Side-chain swaps in a minibinder against a PPOX class F420-dependent oxidoreductase

The target was a PPOX class F420-dependent oxidoreductase.

Target sequence: MAVKLTDEQAKLLRDAKSFIHLATINKDGSPQVSPVWVDFDGTNVVINSEQKRRKVRNMKRDPRVSFSVQDPANPYHYVEIRGRVIEITPNGGFEGIDRLAKKYMGVDKYPGNQPGDVRVIIKIEPEHITGMG

Starting binder sequence: QNLTYIPGATPEEKAKNEELFRFMEDLVRRLARAGYTDYVLLSPFLYDRMEAEGQKLGVDDDAADQLHPNLMAALAAQ

Computed backbone of the complex, before any changes:
């Protein structure tokens, strides 16, 4: 069942130069955790990756995810979200990673793309939210 | 700090993993020269580049996962 972020929680994901530590489920059921830049579209958590990354393979197989994000300006302000991947799409994927690169690095184009890459936008529907601050 | 462990069950695996680590060290130096020194904020970028280069080199996912914290620890020691 989807839940709604408060405005302050949404700002932490959308506006702050925070990033998430995203947990996904490996084929053997063990967790894999990795750092990921983050956005928020008003309803869902939005991340971007390349289609061949381990986290994307995991999310395609099992949509259950969890993450924490800490406010870089106040370490006692954080959000923990348990959620479900509801969309993985290449549509707008390169524009999406460019937008994140502008937010976090101040550049117009993501400098990490390689020939043959397919960037995907991943939407995560929050199902459980806890936090502090 | 000497977190330079390079995983690998065979000499060939270890050589690929070492090549990936050296690539990442060079990338960090190039970022620093370009003025990008907030390595914590850039951790997702560094992780993505490590995965991309590791896949190109045929590095195992678990080995690549170990190399990122070793890289971040080496950066913190600077």
């Amino acid at each position: 069942m989807a839940v709604k972020l408060t405005d302050e929680q949404a700002k932490l994901l959308r506006d702050a130069k925070s990033f998430i530590h995203l947990a996904t489920i490996n084929k053997d059921g063990s967790p894999q955790v990795s750092p990921v830049w983050v956005d928020f579209d008003g309803t869902n958590v939005v991340i971007n990756s390349e289609q061949k990354r381990r986290k994307v393979r995991n999310m395609k197989r099992d949509p259950r995810v969890s993450f924490s994000v800490q406010d870089p300006a106040n370490p006692y302000h954080y959000v923990e979200i348990r959620g479900r991947v509801i969309e993985i799409t290449p549509n707008g994927g390169f524009e999406g990673i460019d937008r994140l690169a502008k937010k976090y690095m101040g550049v117009d184009k993501y400098p990490g793309n390689q020939p043959g890459d397919v960037r995907v936008i991943i939407k995560i529907e929050p199902e459980h939210i806890t936090g502090m601050g | 700090q000497n977190l330079t462990y390079i995983p690998g069950a065979t000499p060939e695996e270890k050589a690929k993993n070492e090549e990936l680590f050296r690539f990442m060290e060079d990338l960090v130096r190039r970022l620093a020269r370009a003025g990008y020194t907030d390595y914590v904020l850039l951790s997702p970028f560094l992780y993505d580049r490590m995965e991309a280069e590791g896949q190109k080199l045929g590095v195992d996912d678990d080995a690549a996962d170990q190399l990122h914290p070793n890289l971040m620890a080496a950066l913190a020691a600077q």

All structures and changes in binding described here were computed, not measured.

1. The first candidate combined V40E, R49M and D61E and was a better predicted binder than the starting design. In the binder's third helix, Glu61 kept the salt bridge that aspartate had made with target Arg57 and added one with Arg54, plausibly through its longer reach. In the second helix, Met49 extended its packing from target Gly112 to Tyr110, while Glu40 largely withdrew from target Phe19. No swap could be credited alone, and all three were carried forward.

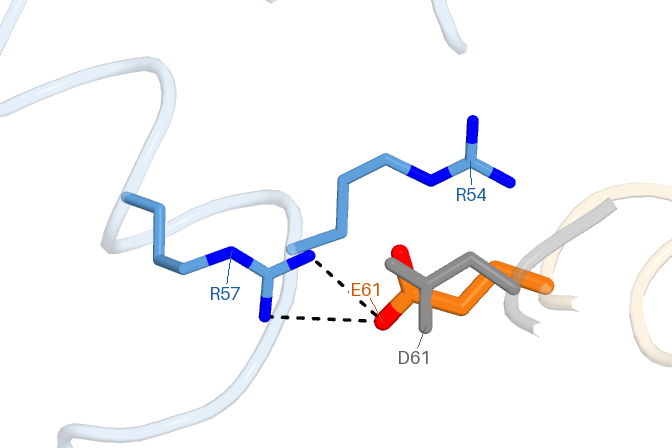
D61E is shown beside target Arg54 and Arg57, with the old side chain gray, the new one orange and target residues blue. Throughout, dashed lines are the polar contacts of just the one model drawn; some don't hold up in repeat predictions, and the text doesn't count them.

2. L31E, P44V and M49P gave a much poorer predicted binder than candidate 1 and were discarded. Binder Val44 met the same target residues as proline had (Phe19, Pro35, Val36 and Trp37), but Pro49 only grazed target Tyr110 and Gly112, and binder Leu41 lost its backbone hydrogen bond to target Trp37. Position 31 stayed peripheral. Proline lacks an amide hydrogen and, at position 49, may have distorted the second helix.

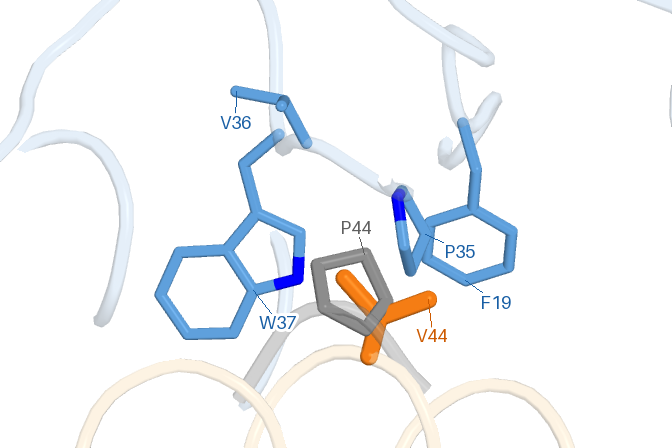
P44V is shown with target Phe19, Pro35, Val36 and Trp37.

3. Together, E40Q, L41D and P44E were predicted to be deleterious, leaving candidate 1 in place. Binder Asp41 formed a salt bridge with target Lys17 but gave up leucine's packing against Tyr104 and the backbone hydrogen bond to Trp37. Binder Glu44 bonded to the backbone of target Trp37 while losing Phe19 and Pro35, and position 40 remained marginal. The new polar contacts apparently did not repay the lost nonpolar packing.

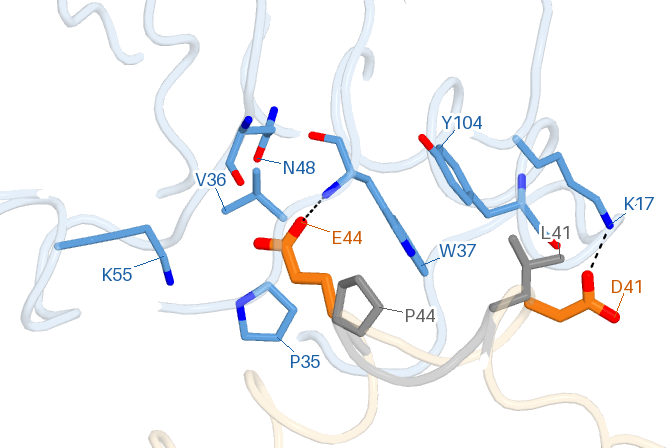
P44E and L41D appear among target residues including Lys17, Pro35, Val36, Trp37 and Tyr104.

4. With M24A and Y36Q, the candidate was expected to be a stronger binder and became the best design so far. In a binder loop, Gln36 lay against target Met105, as tyrosine had, and recovered a hydrogen bond to its backbone that the starting design had made. That bond may have helped, although an indirect effect of binder position 24, in the first helix and without lasting target contact, could not be excluded.

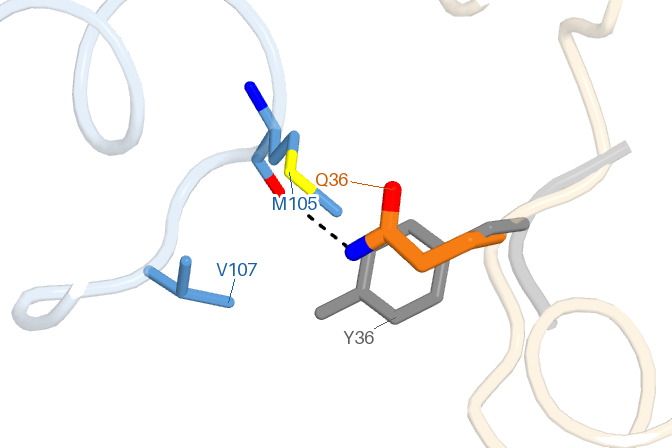
Y36Q is shown beside target Met105 and Val107.

5. F45D, D48S and E51D were predicted to be strongly deleterious relative to candidate 4 and were dropped. The binder could not be placed reliably on the target, so only the old contacts were informative. Binder Phe45 had rested against target Trp37, Tyr110, Pro111 and Gly112, while Asp48 had paired with target Arg53 and Arg119, and Glu51 with target Lys55. Disturbing aromatic packing and charge pairing together probably removed too much support.

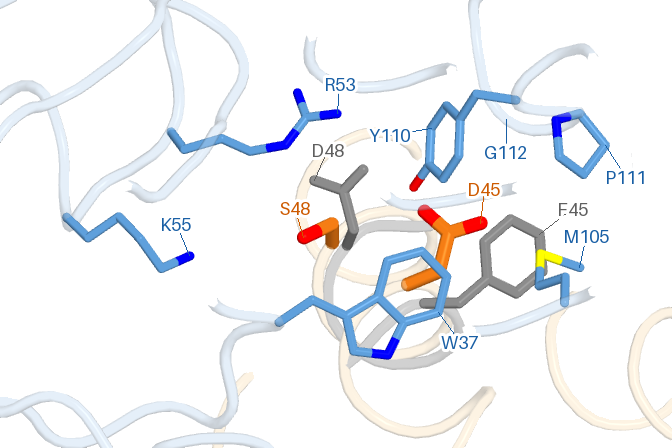
F45D and D48S are overlaid on the earlier design's pose, near target Trp37, Arg53, Lys55 and Tyr110.

6. The candidate carrying P44R and Y47R was a far poorer predicted binder and was set aside. Binder Pro44 had fitted against target Phe19, Pro35, Val36 and Trp37, and Tyr47 against target Ser34 and Pro35. No dependable arrangement of the complex emerged with the arginines. Long, positive side chains presumably suited neither this largely nonpolar patch nor the basic target residues nearby.

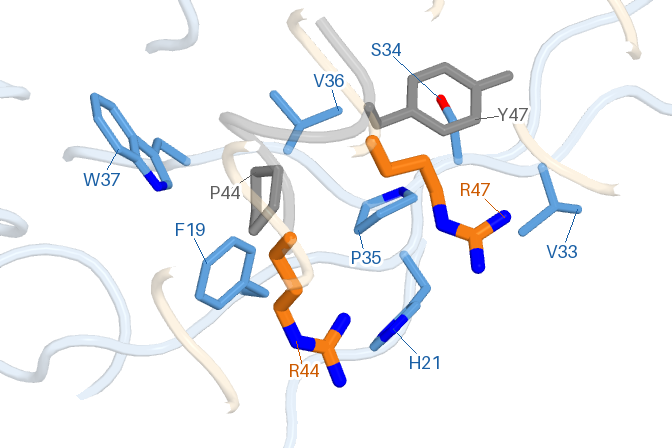
P44R and Y47R are shown with target Phe19, His21 and the stretch from Val33 to Trp37.

7. Q36F, D65E and Q66R were predicted to be roughly neutral, so candidate 4 was retained. Binder Phe36 exchanged the hydrogen bond to the backbone of target Met105 for added packing against Val107. Binder Glu65 lost aspartate's links to target Gln32 and Arg54, and position 66 stayed out of contact. New bonds from binder Glu51 and Gln55 to target Arg53 may have helped offset the losses.

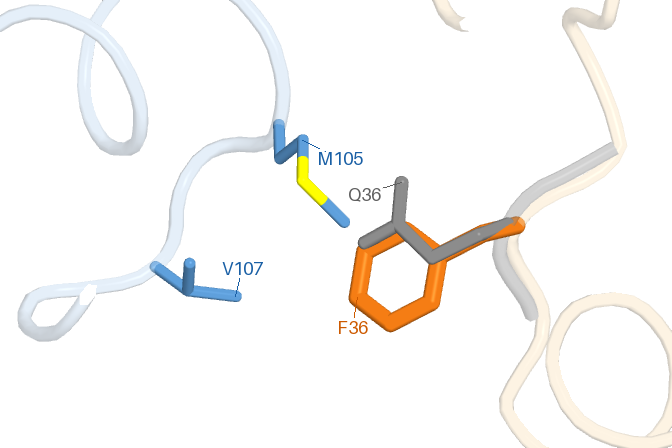
Q36F appears next to target Met105 and Val107.

8. A better predicted binder resulted from Y5D, Y39F and P69R, and all three swaps entered the best design so far. These binder positions lay in a loop, the second helix and the third helix, respectively. None touched the target consistently before or after the change, so the contacts did not explain the gain.

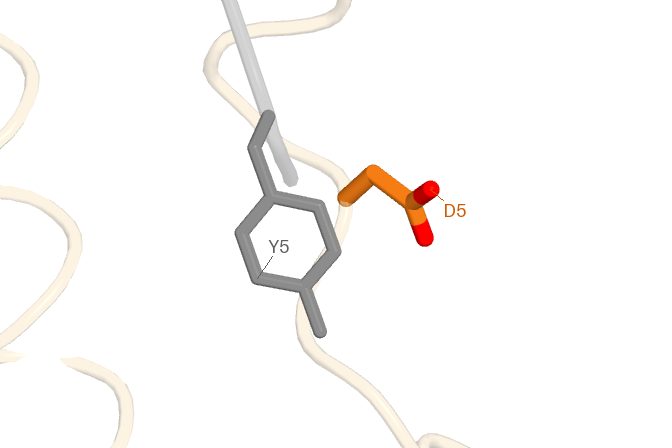
Y5D is shown with no target residue near enough to be drawn.

9. S43F, E51F and D62N were expected to make a much weaker binder than candidate 8 and were not kept. Binder Phe51 still lay against target Arg53 but could not reproduce glutamate's salt bridge with Lys55 or its hydrogen bond to the Arg54 backbone. Binder Asn62 reduced a salt bridge with target Arg54 to a hydrogen bond, while Phe43 kept contact with target Phe19. Removing acids opposite a basic surface was a likely cause, though bulk at position 43 may have contributed.

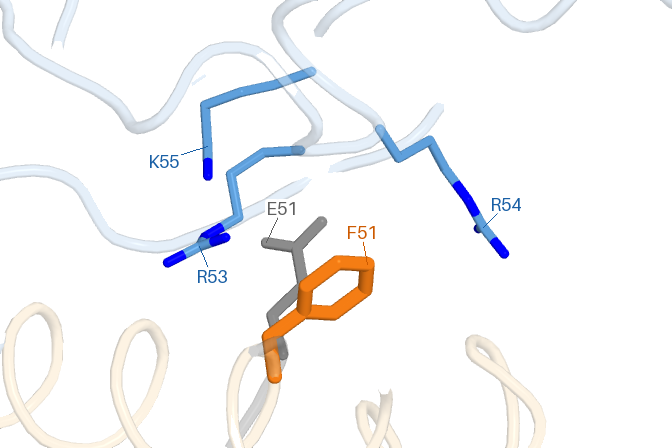
E51F is shown with target Arg53, Arg54 and Lys55.

10. Predicted binding was essentially unchanged by Q36F and L41I, and neither was adopted. Binder Ile41 preserved leucine's contacts with target Lys17, Trp37 and Tyr104 and also reached Phe19. Binder Phe36 again traded its hydrogen bond for contact with target Val107. Both positions seemed to tolerate alternatives that maintained their packing.

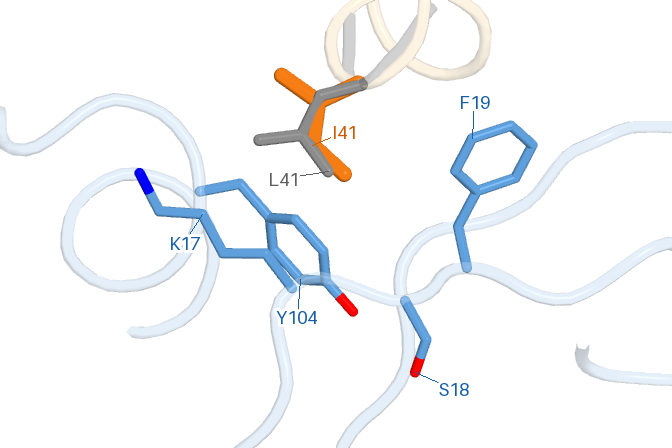
L41I appears among target Lys17, Ser18, Phe19 and Tyr104.

11. The swaps L42I, D48L and A52R produced a far poorer predicted binder and were rejected. The modelled complex was too uncertain for new contacts to be assigned. Binder Leu42 had touched target Met105, and Asp48 had bonded to target Arg53, Arg119 and Tyr110. Leucine could not replace those polar bonds, and arginine at binder position 52, where alanine had just reached target Arg53, may have added repulsion.

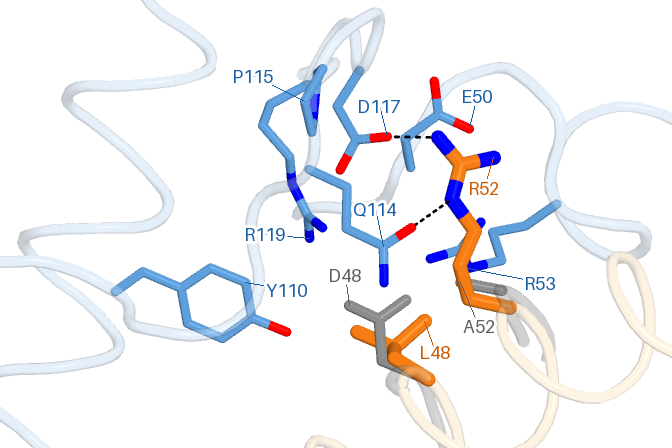
A52R and D48L are shown with target residues including Arg53, Tyr110 and Arg119.

12. A candidate with L41Y and E51L was expected to be a weaker binder, and candidate 8 stood. Binder Tyr41 gained target Phe19 but lost Tyr104. Binder Leu51, like phenylalanine before it, kept contact with target Arg53 without bonding to Lys55 or the Arg54 backbone. This again suggested a need for the acid at position 51, even though binder Asp38 gained a salt bridge with target Lys17.

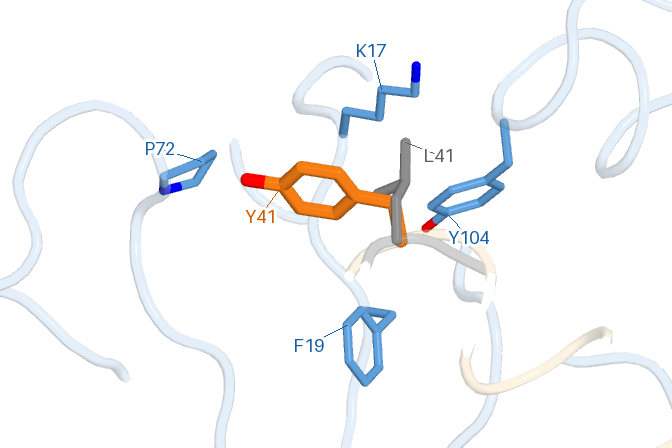
L41Y is shown beside target Lys17, Phe19, Pro72 and Tyr104.

13. P44M, Q55I and H68V were predicted to be highly deleterious and went no further. No trustworthy binding geometry was obtained. Binder Pro44 and His68 had both leaned on target Pro35, and Gln55 had hydrogen-bonded to the backbone of target Lys52, which an isoleucine side chain cannot do. Flexible methionine may have fitted less well than the compact proline ring, but the effects could not be separated.

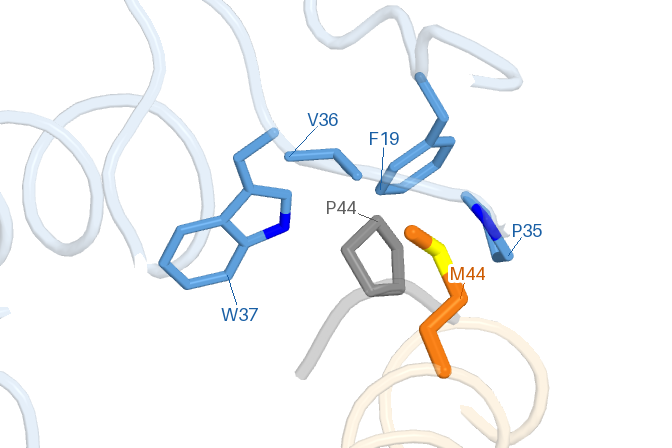
P44M appears with target Phe19, Pro35, Val36 and Trp37.

14. The combination of Q36F, M49R and H68F was predicted to be about neutral and did not displace candidate 8. Binder Phe36 stayed against target Met105 without the hydrogen bond, and Phe68 took over histidine's packing against target Pro35. Restoring binder Arg49 kept target Gly112 in contact but lost Tyr110, suggesting that methionine was not essential there. A new hydrogen bond from binder Arg69 to the backbone of target Val33 may have compensated.

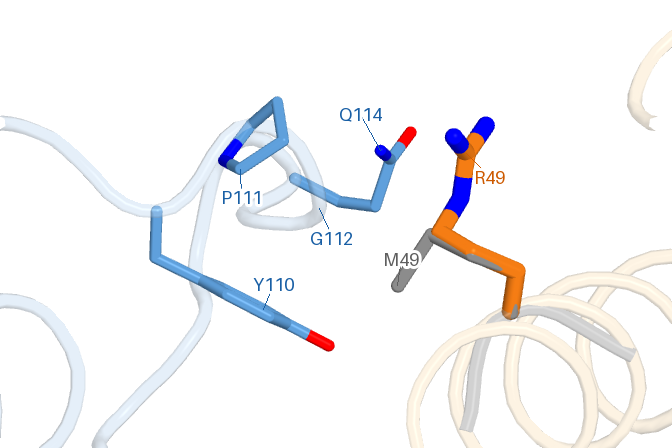
M49R is shown near target Tyr110, Pro111, Gly112 and Gln114.

15. A much weaker binder was expected from E40Y and D48L, so both were discarded. Binder Tyr40 gained packing against target Phe19, but Leu48 lost the salt bridges with target Arg53 and Arg119 and the hydrogen bond to Tyr110, and only brushed those residues. Taken with candidates 5 and 11, this pointed to the Asp48 carboxylate as an anchor, although it was never swapped alone.

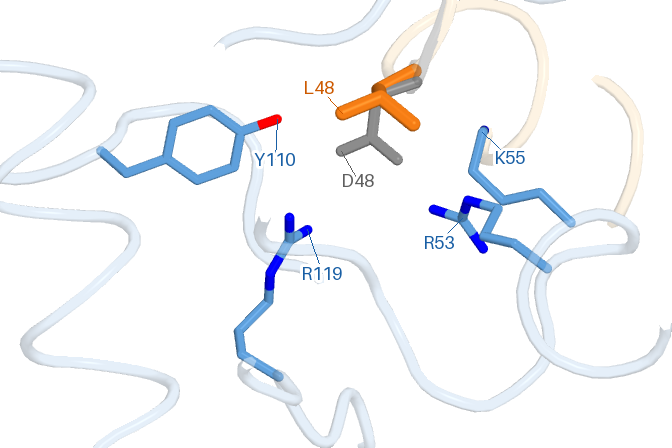
D48L is shown among target Arg53, Lys55, Tyr110 and Arg119.

16. P44F and F45I made a much poorer predicted binder and were not carried forward. Binder Phe44 left target Phe19 and Pro35 and reached Ile97 and Tyr110, while Ile45 touched target Trp37 and Met105 but no longer Tyr110 or Pro111. Binder Leu41 also lost its contacts with target Lys17, Trp37 and Tyr104. Since both swaps were nonpolar, shape appeared to matter here beyond hydrophobicity.

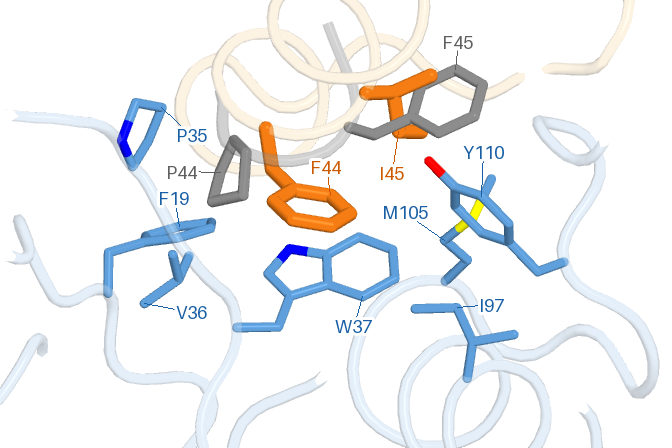
P44F and F45I appear with target residues including Phe19, Trp37, Ile97, Met105 and Tyr110.

17. F45K, E61D and D62Q were predicted to be severely deleterious and were left out. Binder Lys45 lost target Pro111 and placed a charge against Trp37, Met105 and Tyr110. Binder Asp61 and Gln62 made none of their predecessors' salt bridges with target Arg54 or Arg57. Loss of the aromatic ring and looser charge pairing along the third helix probably both contributed.

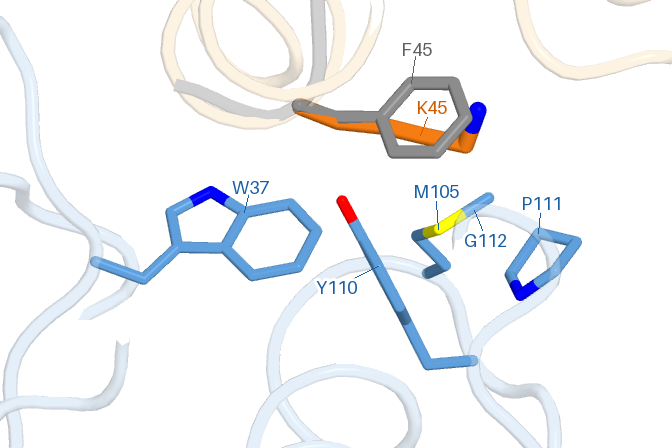
F45K is shown with target Trp37, Met105, Tyr110, Pro111 and Gly112.

Candidate 8 was the best design overall and a far better predicted binder than the start, with a confidently modelled interface. It carried Y5D, M24A, Y36Q, Y39F, V40E, R49M, D61E and P69R.

Final binder sequence: QNLTDIPGATPEEKAKNEELFRFAEDLVRRLARAGQTDFELLSPFLYDMMEAEGQKLGVDEDAADQLHRNLMAALAAQ

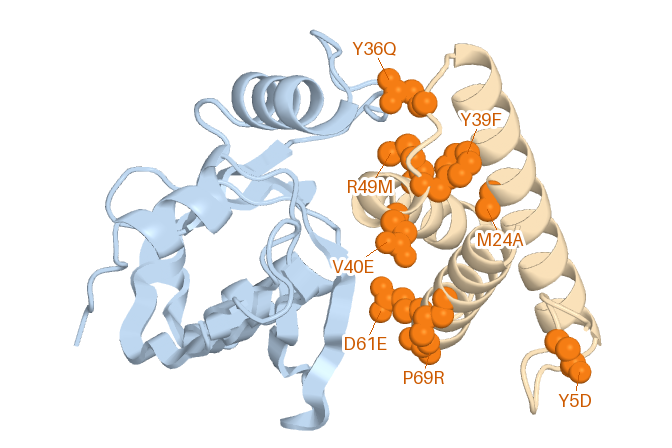
The final complex is shown with the target pale blue, the binder pale orange and side chains that differ from the start as orange spheres.

Because swaps were always made in groups, the preferences of single positions were inferred. The predictions favored a closely fitted nonpolar face on the binder's second helix: compact Pro44 against target Phe19 and Pro35 through Trp37, aromatic Phe45 against target Trp37, Tyr110 and Pro111, Tyr47 over target Ser34 and Pro35, and leucine or isoleucine at position 41. They also favored acids opposite the target's basic residues, with binder Asp48 facing Arg53 and Arg119, binder Glu51 facing Lys55, and binder Glu61 and Asp62 at Arg54, the glutamate also reaching Arg57.

Binder position 36 appeared to accept glutamine or phenylalanine, 49 methionine or arginine, 65 either acid, and 68 histidine or phenylalanine. The predictions argued against replacing binder Pro44 or Phe45, putting charges on the nonpolar face, introducing proline at position 49, or exchanging the acids at 48 and 51 for hydrophobic side chains.